# Nanobody design against a Bacillales DUF2019 domain protein

The starting design is a 118-residue nanobody that lies across a largely helical face of the target, a DUF2019 domain-containing protein from Bacillales. All structures and binding outcomes here are computed predictions, not laboratory measurements.

Target sequence: MKNDELIEEYVSLIIEQGKAFEDANDKLNNKLDSRAEKIFEKISKSNQLKKMIMYLNHENDYVKFAVASKVYSFEPELSKEALKKVADGDSLLKMVVEITLNEINN

Starting nanobody: QVQLVESGGGLVQAGGSLRLSCAASGSTLSKYVMGWYRQAPGKERELVAAIRWSSGRTYYADSVKGRFTISRDNAKNTVYLQMNSLKPEDTAVYYCAAISETTILSYWGQGTQVTVSS

Backbone model:
């Protein structure tokens, strides 16, 4: 439960950060990014990275993107699947993800 | 921290051209995708064109393909949007954005108005 609390806090920050992204709120986005990265460091140091894999299926496109970016090195195929769903969605992220997917394919 | 300043907007007749510039300062752009977004009154912001700074790979919305060109100048830390064959439906505030390749971190410019008259 304590470990799940870190990942749930990370996911909550990413959802909020996605709204800041869409609102073009740079100050809030920067603050949330710093907080999310600090929580991620705690997740990593406590060996909880594999628990993040389930969040590749989260409904929120920003969560899919952020988690895929973090777990790609050891779960590349599931991460690509999540990124493809972001690219097929309606978020402002989709073209960033399309560029990323094309770079992965060379 | 990245600060973005757009310029080059204005009033132009249909069929005309404009070149938008986005000067970036405060950080290297090497880990960012640079994008031009636009927002017409009463509509949601939409992506127009994007360029990955590190590779120079570009993307365009279908509505602007063949008419708009995004480019970069590494020495000036500047992104451009060359807009040709402009149509009234291109009328919008155009925003430059720097978007992290790996997180949701982003920086937005103040926007520059483009008005295309018939």

Numbering runs sequentially along each chain, without an antibody scheme. The binder's CDR3 covers target Phe21, Asn29 and Tyr62, its framework meets target Leu92 and Met95, and its CDR2 reaches target Glu103. Each candidate is compared with the parent, the best design so far. Substitutions are always in the binder.

## 1. Val33Glu, Arg52Ser, Glu101Leu, Ile104Thr

It would seem that these substitutions leave predicted affinity far lower. Glu33 puts a charge against hydrophobic target Val96, and Ser52 reduces a salt bridge with target Glu103 to a hydrogen bond. Thr104 hydrogen-bonds to target Gln17 but loses packing on Ile14 and Phe21. No single cause can be isolated.

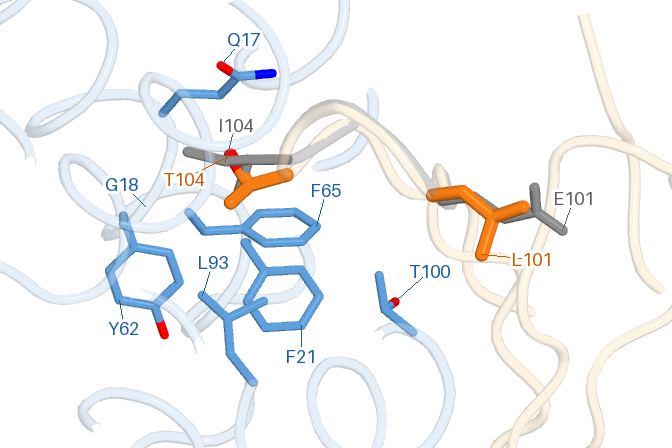
Ile104Thr and Glu101Leu (old side chains gray, new orange) with target residues in blue, including Gln17, Tyr62 and Phe65. Each close-up shows one of several predicted models, with close polar atoms joined by dashes; the text follows the consensus of the predictions, so the two can differ.

## 2. Ile104Val

Ile104Val improves predicted binding and is carried forward. Valine gives up target Ile14 but keeps the packing on Gln17, Phe21 and Tyr62 and the backbone hydrogen bond to Asn29. The smaller hydrophobic side chain may fit more comfortably, though the contacts alone do not explain the gain.

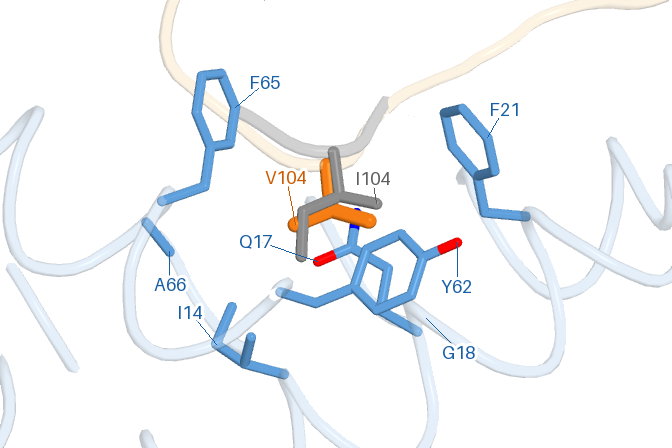
Ile104Val with target Ile14, Gln17, Phe21 and Tyr62.

## 3. Ser106Gly

It seems that the Ser106Gly variant binds about as strongly as the parent in the model, so the parent stays. Glycine loses the packing on target Phe21 but hydrogen-bonds to Asn29 through its backbone, suggesting that the serine side chain is dispensable.

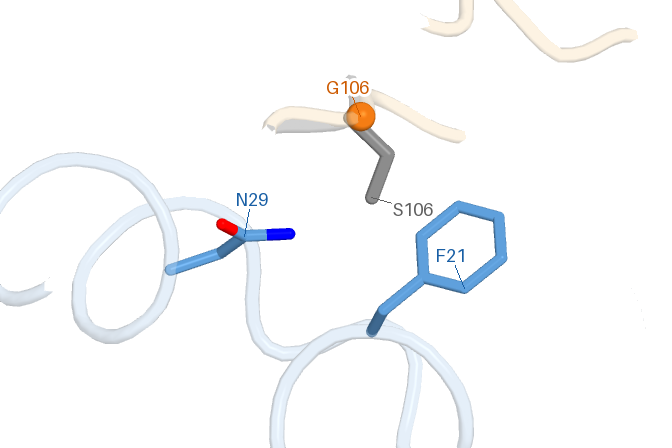
Ser106Gly with target Phe21 and Asn29.

## 4. Met34Leu, Arg52Ser, Arg57Thr, Ser106Gly

This variant gains predicted affinity and becomes the parent. Both arginines give up salt bridges to target Glu103, which Ser52 now hydrogen-bonds and Thr57 packs against. Leu34 only grazes target Met95. In the framework, binder Tyr37 and Arg45 gain hydrogen bonds to the backbone of target Met95 and Glu22, respectively. Shorter CDR2 side chains may let the framework seat better, but the credit belongs to the set.

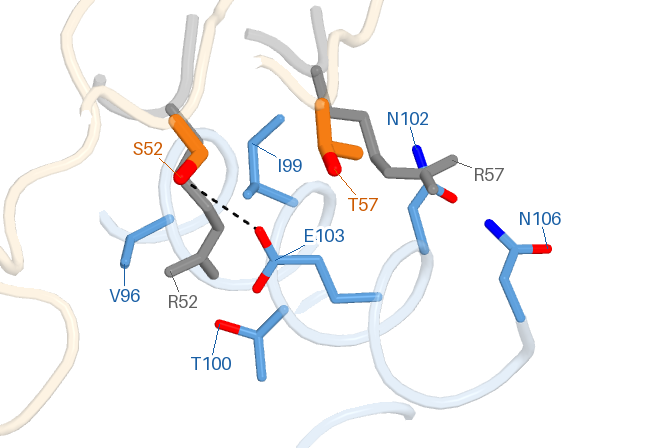
Arg57Thr and Arg52Ser with target Ile99, Asn102 and Glu103.

## 5. Ala50Phe, Tyr59Ser, Ile99Tyr, Tyr107Gln

Following these substitutions, the modelled complex is much less stable and the pose shifts. Tyr99 loses target Phe21 and Met95, while Gln107 keeps neither of tyrosine's contacts with target Asp26 and Asn30. New rings at binder positions 50 and 99 may crowd the surface around target Met95.

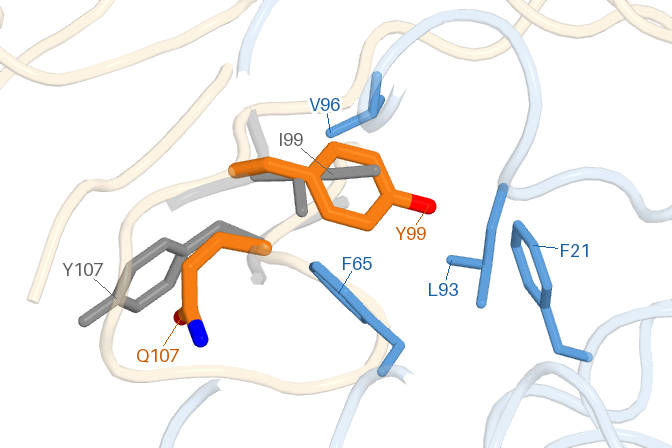
Ile99Tyr and Tyr107Gln, with the old binder laid onto the new pose, beside target Phe21, Phe65 and Val96.

## 6. Thr102Ile, Gly106Met

Bottom line on this pair: much poorer predicted binding. Ile102, like threonine, hardly reaches target Ser69. Met106 packs on target Phe21, but the framework hydrogen bonds gained in candidate 4 disappear, perhaps because the added bulk disturbs the binder's seating.

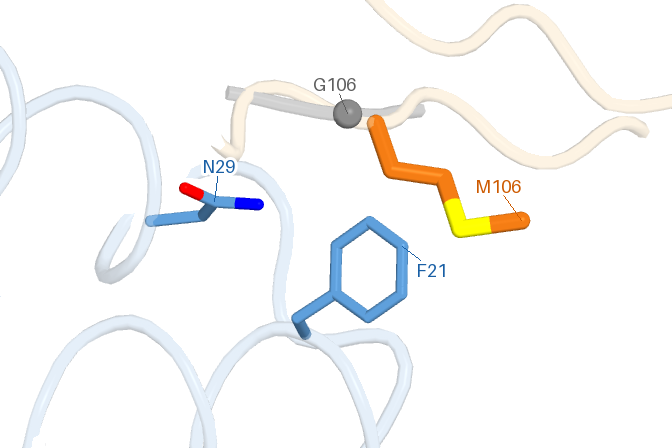
Gly106Met with target Phe21 and Asn29.

## 7. Ala50Trp, Thr103Tyr

It would seem that these substitutions leave computed affinity far lower. Trp50 contacts the same target residues as alanine, Met95 and Ile99, despite its much greater size. Tyr103 loses threonine's hydrogen bond to target Asp33 and only brushes its surroundings. The same framework hydrogen bonds are lost again.

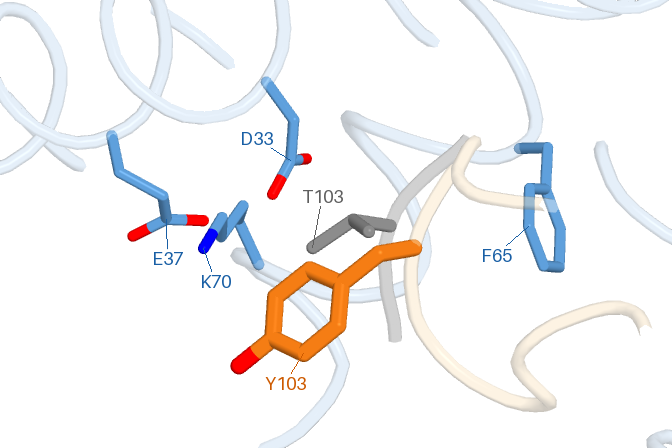
Thr103Tyr with target Asp33, Glu37, Phe65 and Lys70.

## 8. Thr57Ser, Ile99Pro

Together these sharply weaken predicted binding, and the pose shifts. Ser57 retains little contact with target Glu103. Pro99 loses all of isoleucine's packing on target Phe21, Met95 and Val96, and its constrained backbone may also reshape CDR3.

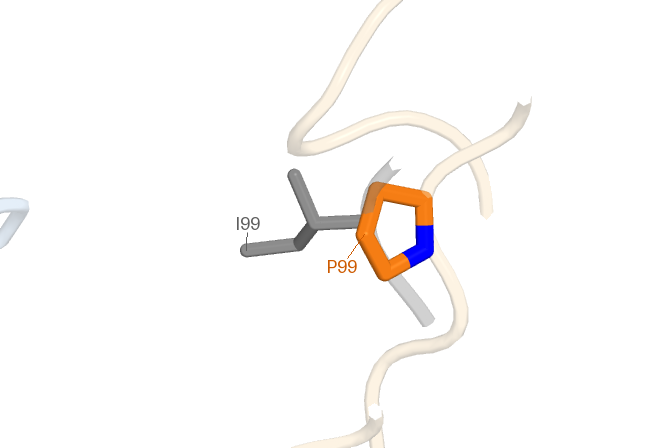
Ile99Pro, with the old binder laid onto the new pose and no target residue close enough to draw.

## 9. Ile99Met, Thr102Val

It seems that this variant binds about as strongly as the parent in the model, and it is not kept. Flexible Met99 preserves the packing on target Phe21, Met95 and Val96 and adds Leu93. Val102 remains at the margin, near target Ser69.

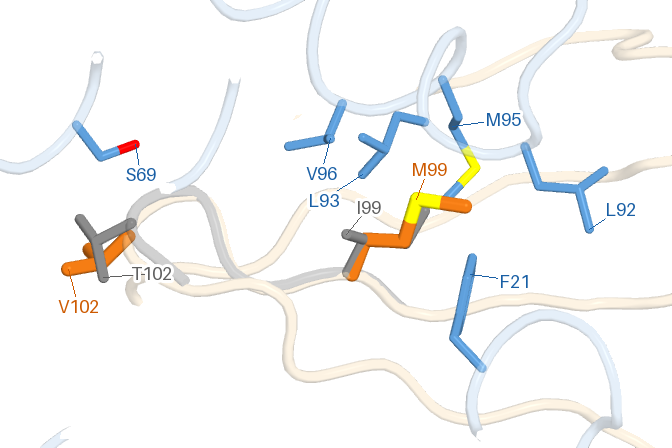
Ile99Met and Thr102Val with target Phe21, Ser69, Leu93, Met95 and Val96.

## 10. Gly35Pro, Tyr59Met, Leu105Met, Tyr107Arg

This variant loses much of its predicted affinity. Arg107 preserves tyrosine's contacts and Met59 adds packing, but Met105 lets go of target Asn29 and Asn30. Binder Val33 and Tyr37 both lose target Met95, possibly because Pro35 distorts the strand between them.

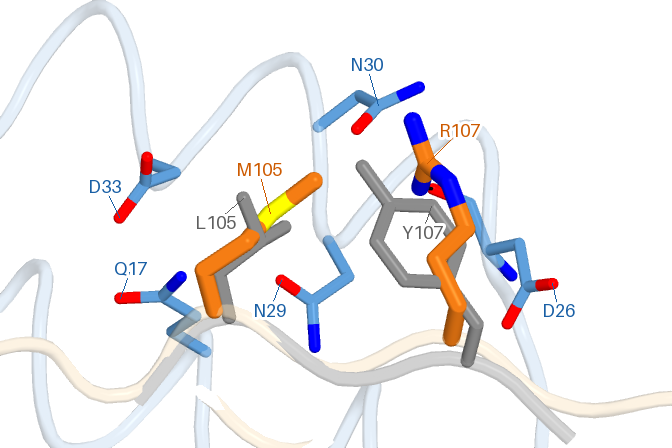
Leu105Met and Tyr107Arg with target Asp26, Asn29, Asn30 and Asp33.

## 11. Thr57Val, Ala97Tyr, Ile99Gly, Leu105Gln

Following these substitutions, the modelled complex is less stable. Gly99 vacates the patch formed by target Phe21, Met95 and Val96, though Tyr97 reaches Phe21 and may partly compensate. Gln105 trades packing on target Asn29 and Asn30 for a hydrogen bond to Asn30.

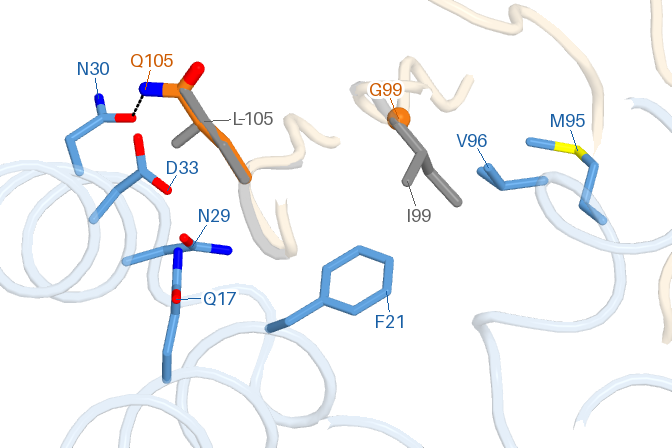
Leu105Gln and Ile99Gly with target Phe21, Asn29, Asn30 and Val96.

## 12. Val104Tyr

Bottom line on Val104Tyr: much poorer predicted binding. Tyrosine reaches further than valine, packing on target Gly18, Phe65 and Leu93 and hydrogen-bonding to Gln17 and the backbone of Ile14 and Gly18. Yet its backbone bond to target Asn29 disappears, as does the bond from binder Thr103 to target Asp33. The ring probably fits only by displacing the loop.

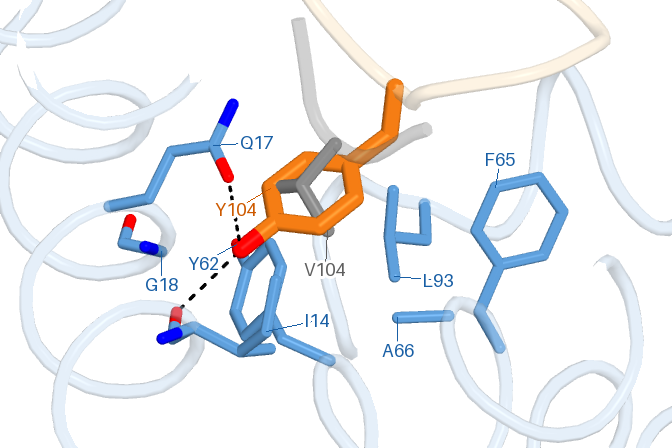
Val104Tyr with target Ile14, Gln17, Gly18, Tyr62 and Phe65.

## 13. Val33Met

It would seem that Val33Met leaves predicted affinity far lower. Methionine keeps target Val96 and Ile99 but loses Met95, and binder Tyr37 and Arg45 lose their hydrogen bonds to target Met95 and Glu22. Compact valine appears to suit this hydrophobic surface better than a longer chain.

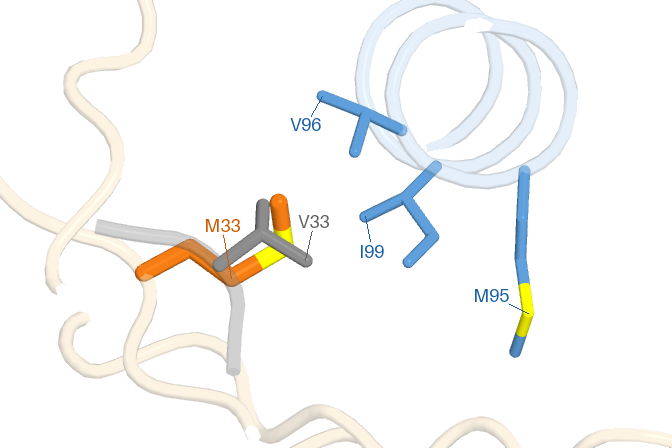
Val33Met with target Met95, Val96 and Ile99.

## 14. Ile99Gln, Glu101Lys

This pair improves predicted binding and is carried forward. Gln99 keeps the packing on target Phe21, Met95 and Val96, while its amide adds hydrogen bonds to the backbone of Leu92 and Val96. Lys101 replaces a like-charge encounter with target Glu103 by a salt bridge. Both plausibly help, but neither is tested alone.

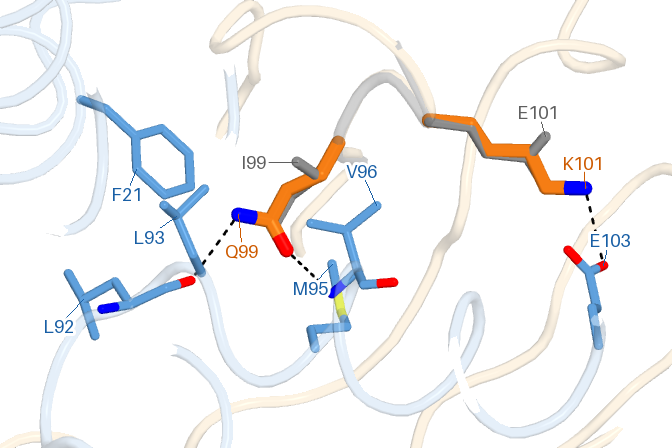
Ile99Gln and Glu101Lys with target Phe21, Leu92, Val96 and Glu103.

## 15. Leu34Thr

It seems that the Leu34Thr variant binds far less strongly than the parent in the model. Leucine only skims target Met95, yet its replacement shifts the pose and pulls binder Tyr37 off target Leu92. Position 34 usually faces the nanobody core, so the effect is probably indirect.

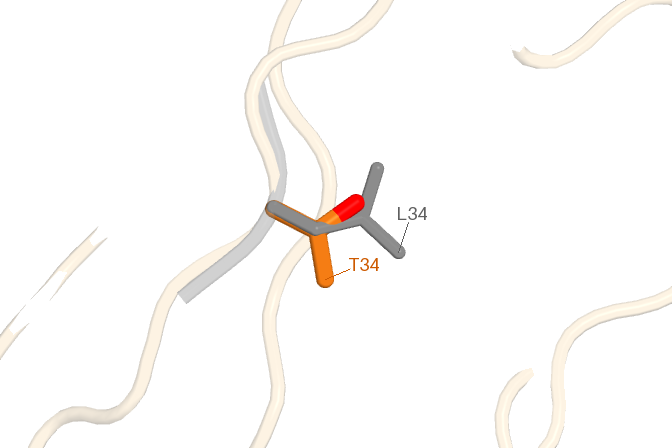
Leu34Thr, with the old binder laid onto the new pose and no target residue near enough to show.

## 16. Gln99Val, Lys101Val, Val104Tyr, Leu105Ser

This variant loses much of its predicted affinity. Val99 cannot form glutamine's hydrogen bonds, Val101 gives up the salt bridge to target Glu103, and Ser105 loses leucine's packing. Tyr104, already unfavorable alone, again lacks the backbone bond to target Asn29.

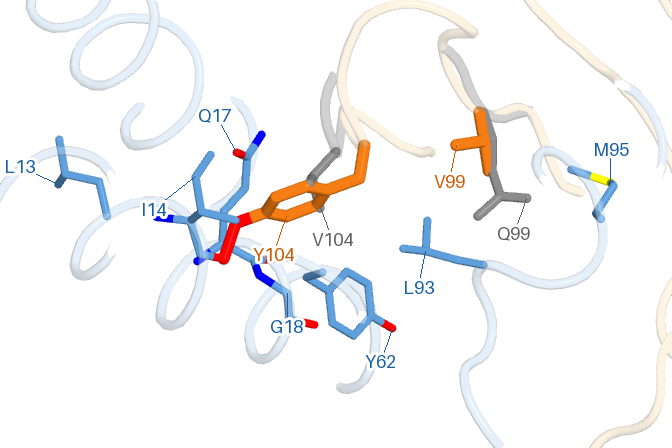
Val104Tyr and Gln99Val with target Ile14, Gln17, Tyr62 and Met95.

## 17. Leu34Ile

Following Leu34Ile, the modelled complex is much less stable. Isoleucine makes no lasting target contact, the pose shifts, and binder Val33 leaves target Met95 and Val96. Isoleucine and threonine both branch at the beta carbon, unlike leucine and methionine, so shape may matter here beyond hydrophobicity.

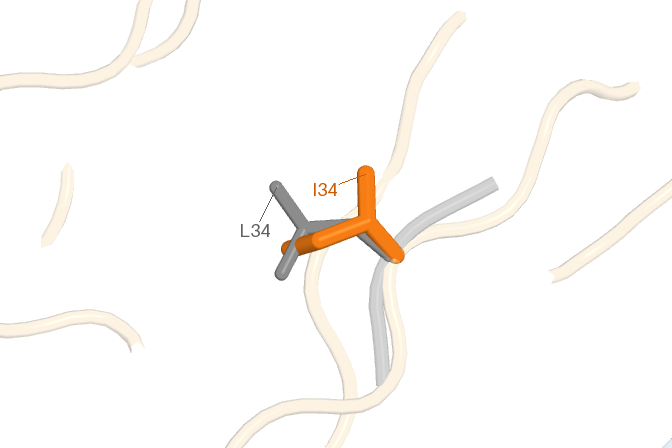
Leu34Ile, with the old binder laid onto the new pose and no target residue within drawing range.

## The final design

Candidate 14 is the best overall, with a confidently modelled interface and far better predicted binding than the start. It carries Met34Leu, Arg52Ser, Arg57Thr, Ile99Gln, Glu101Lys, Ile104Val and Ser106Gly.

Final nanobody: QVQLVESGGGLVQAGGSLRLSCAASGSTLSKYVLGWYRQAPGKERELVAAISWSSGTTYYADSVKGRFTISRDNAKNTVYLQMNSLKPEDTAVYYCAAQSKTTVLGYWGQGTQVTVSS

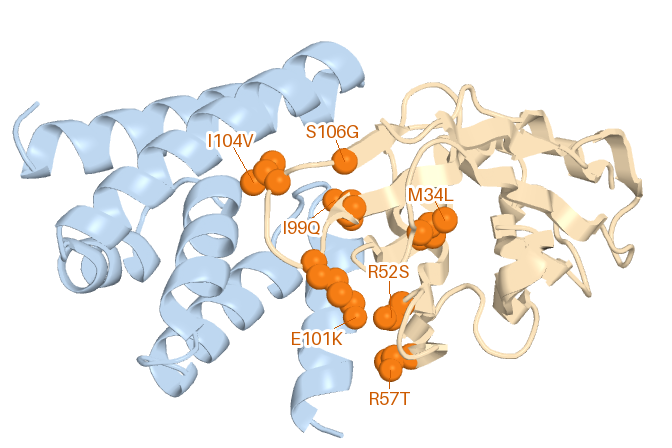
The final complex, with the target pale blue, the binder pale orange and side chains that differ from the start as orange spheres.

## What the target wants from a binder

The predictions favor close coverage of target Phe21, Leu92, Met95 and Val96 by binder Val33, Tyr37, Trp108 and a position 99 side chain that packs and, ideally, hydrogen-bonds to the target backbone. Near target Glu103, the favored combination is short polar residues at binder 52 and 57 with lysine at 101.

Further along CDR3, they favor small, hydrophobic Val104 against target Tyr62, with its backbone bonded to Asn29. Binder Thr103, Leu105 and Tyr107 hold the polar stretch from target Asp26 to Asp33, while glycine suffices at binder 106.

The clearest things to avoid in the binder are tyrosine at 104, methionine at 33 and beta-branched residues at 34. Rings at 50, proline at 35 or 99, glycine at 99 and bulk at 106 are also suspect, though tested only in combinations. Extra local contacts tend not to pay when they cost the surrounding hydrogen bonds.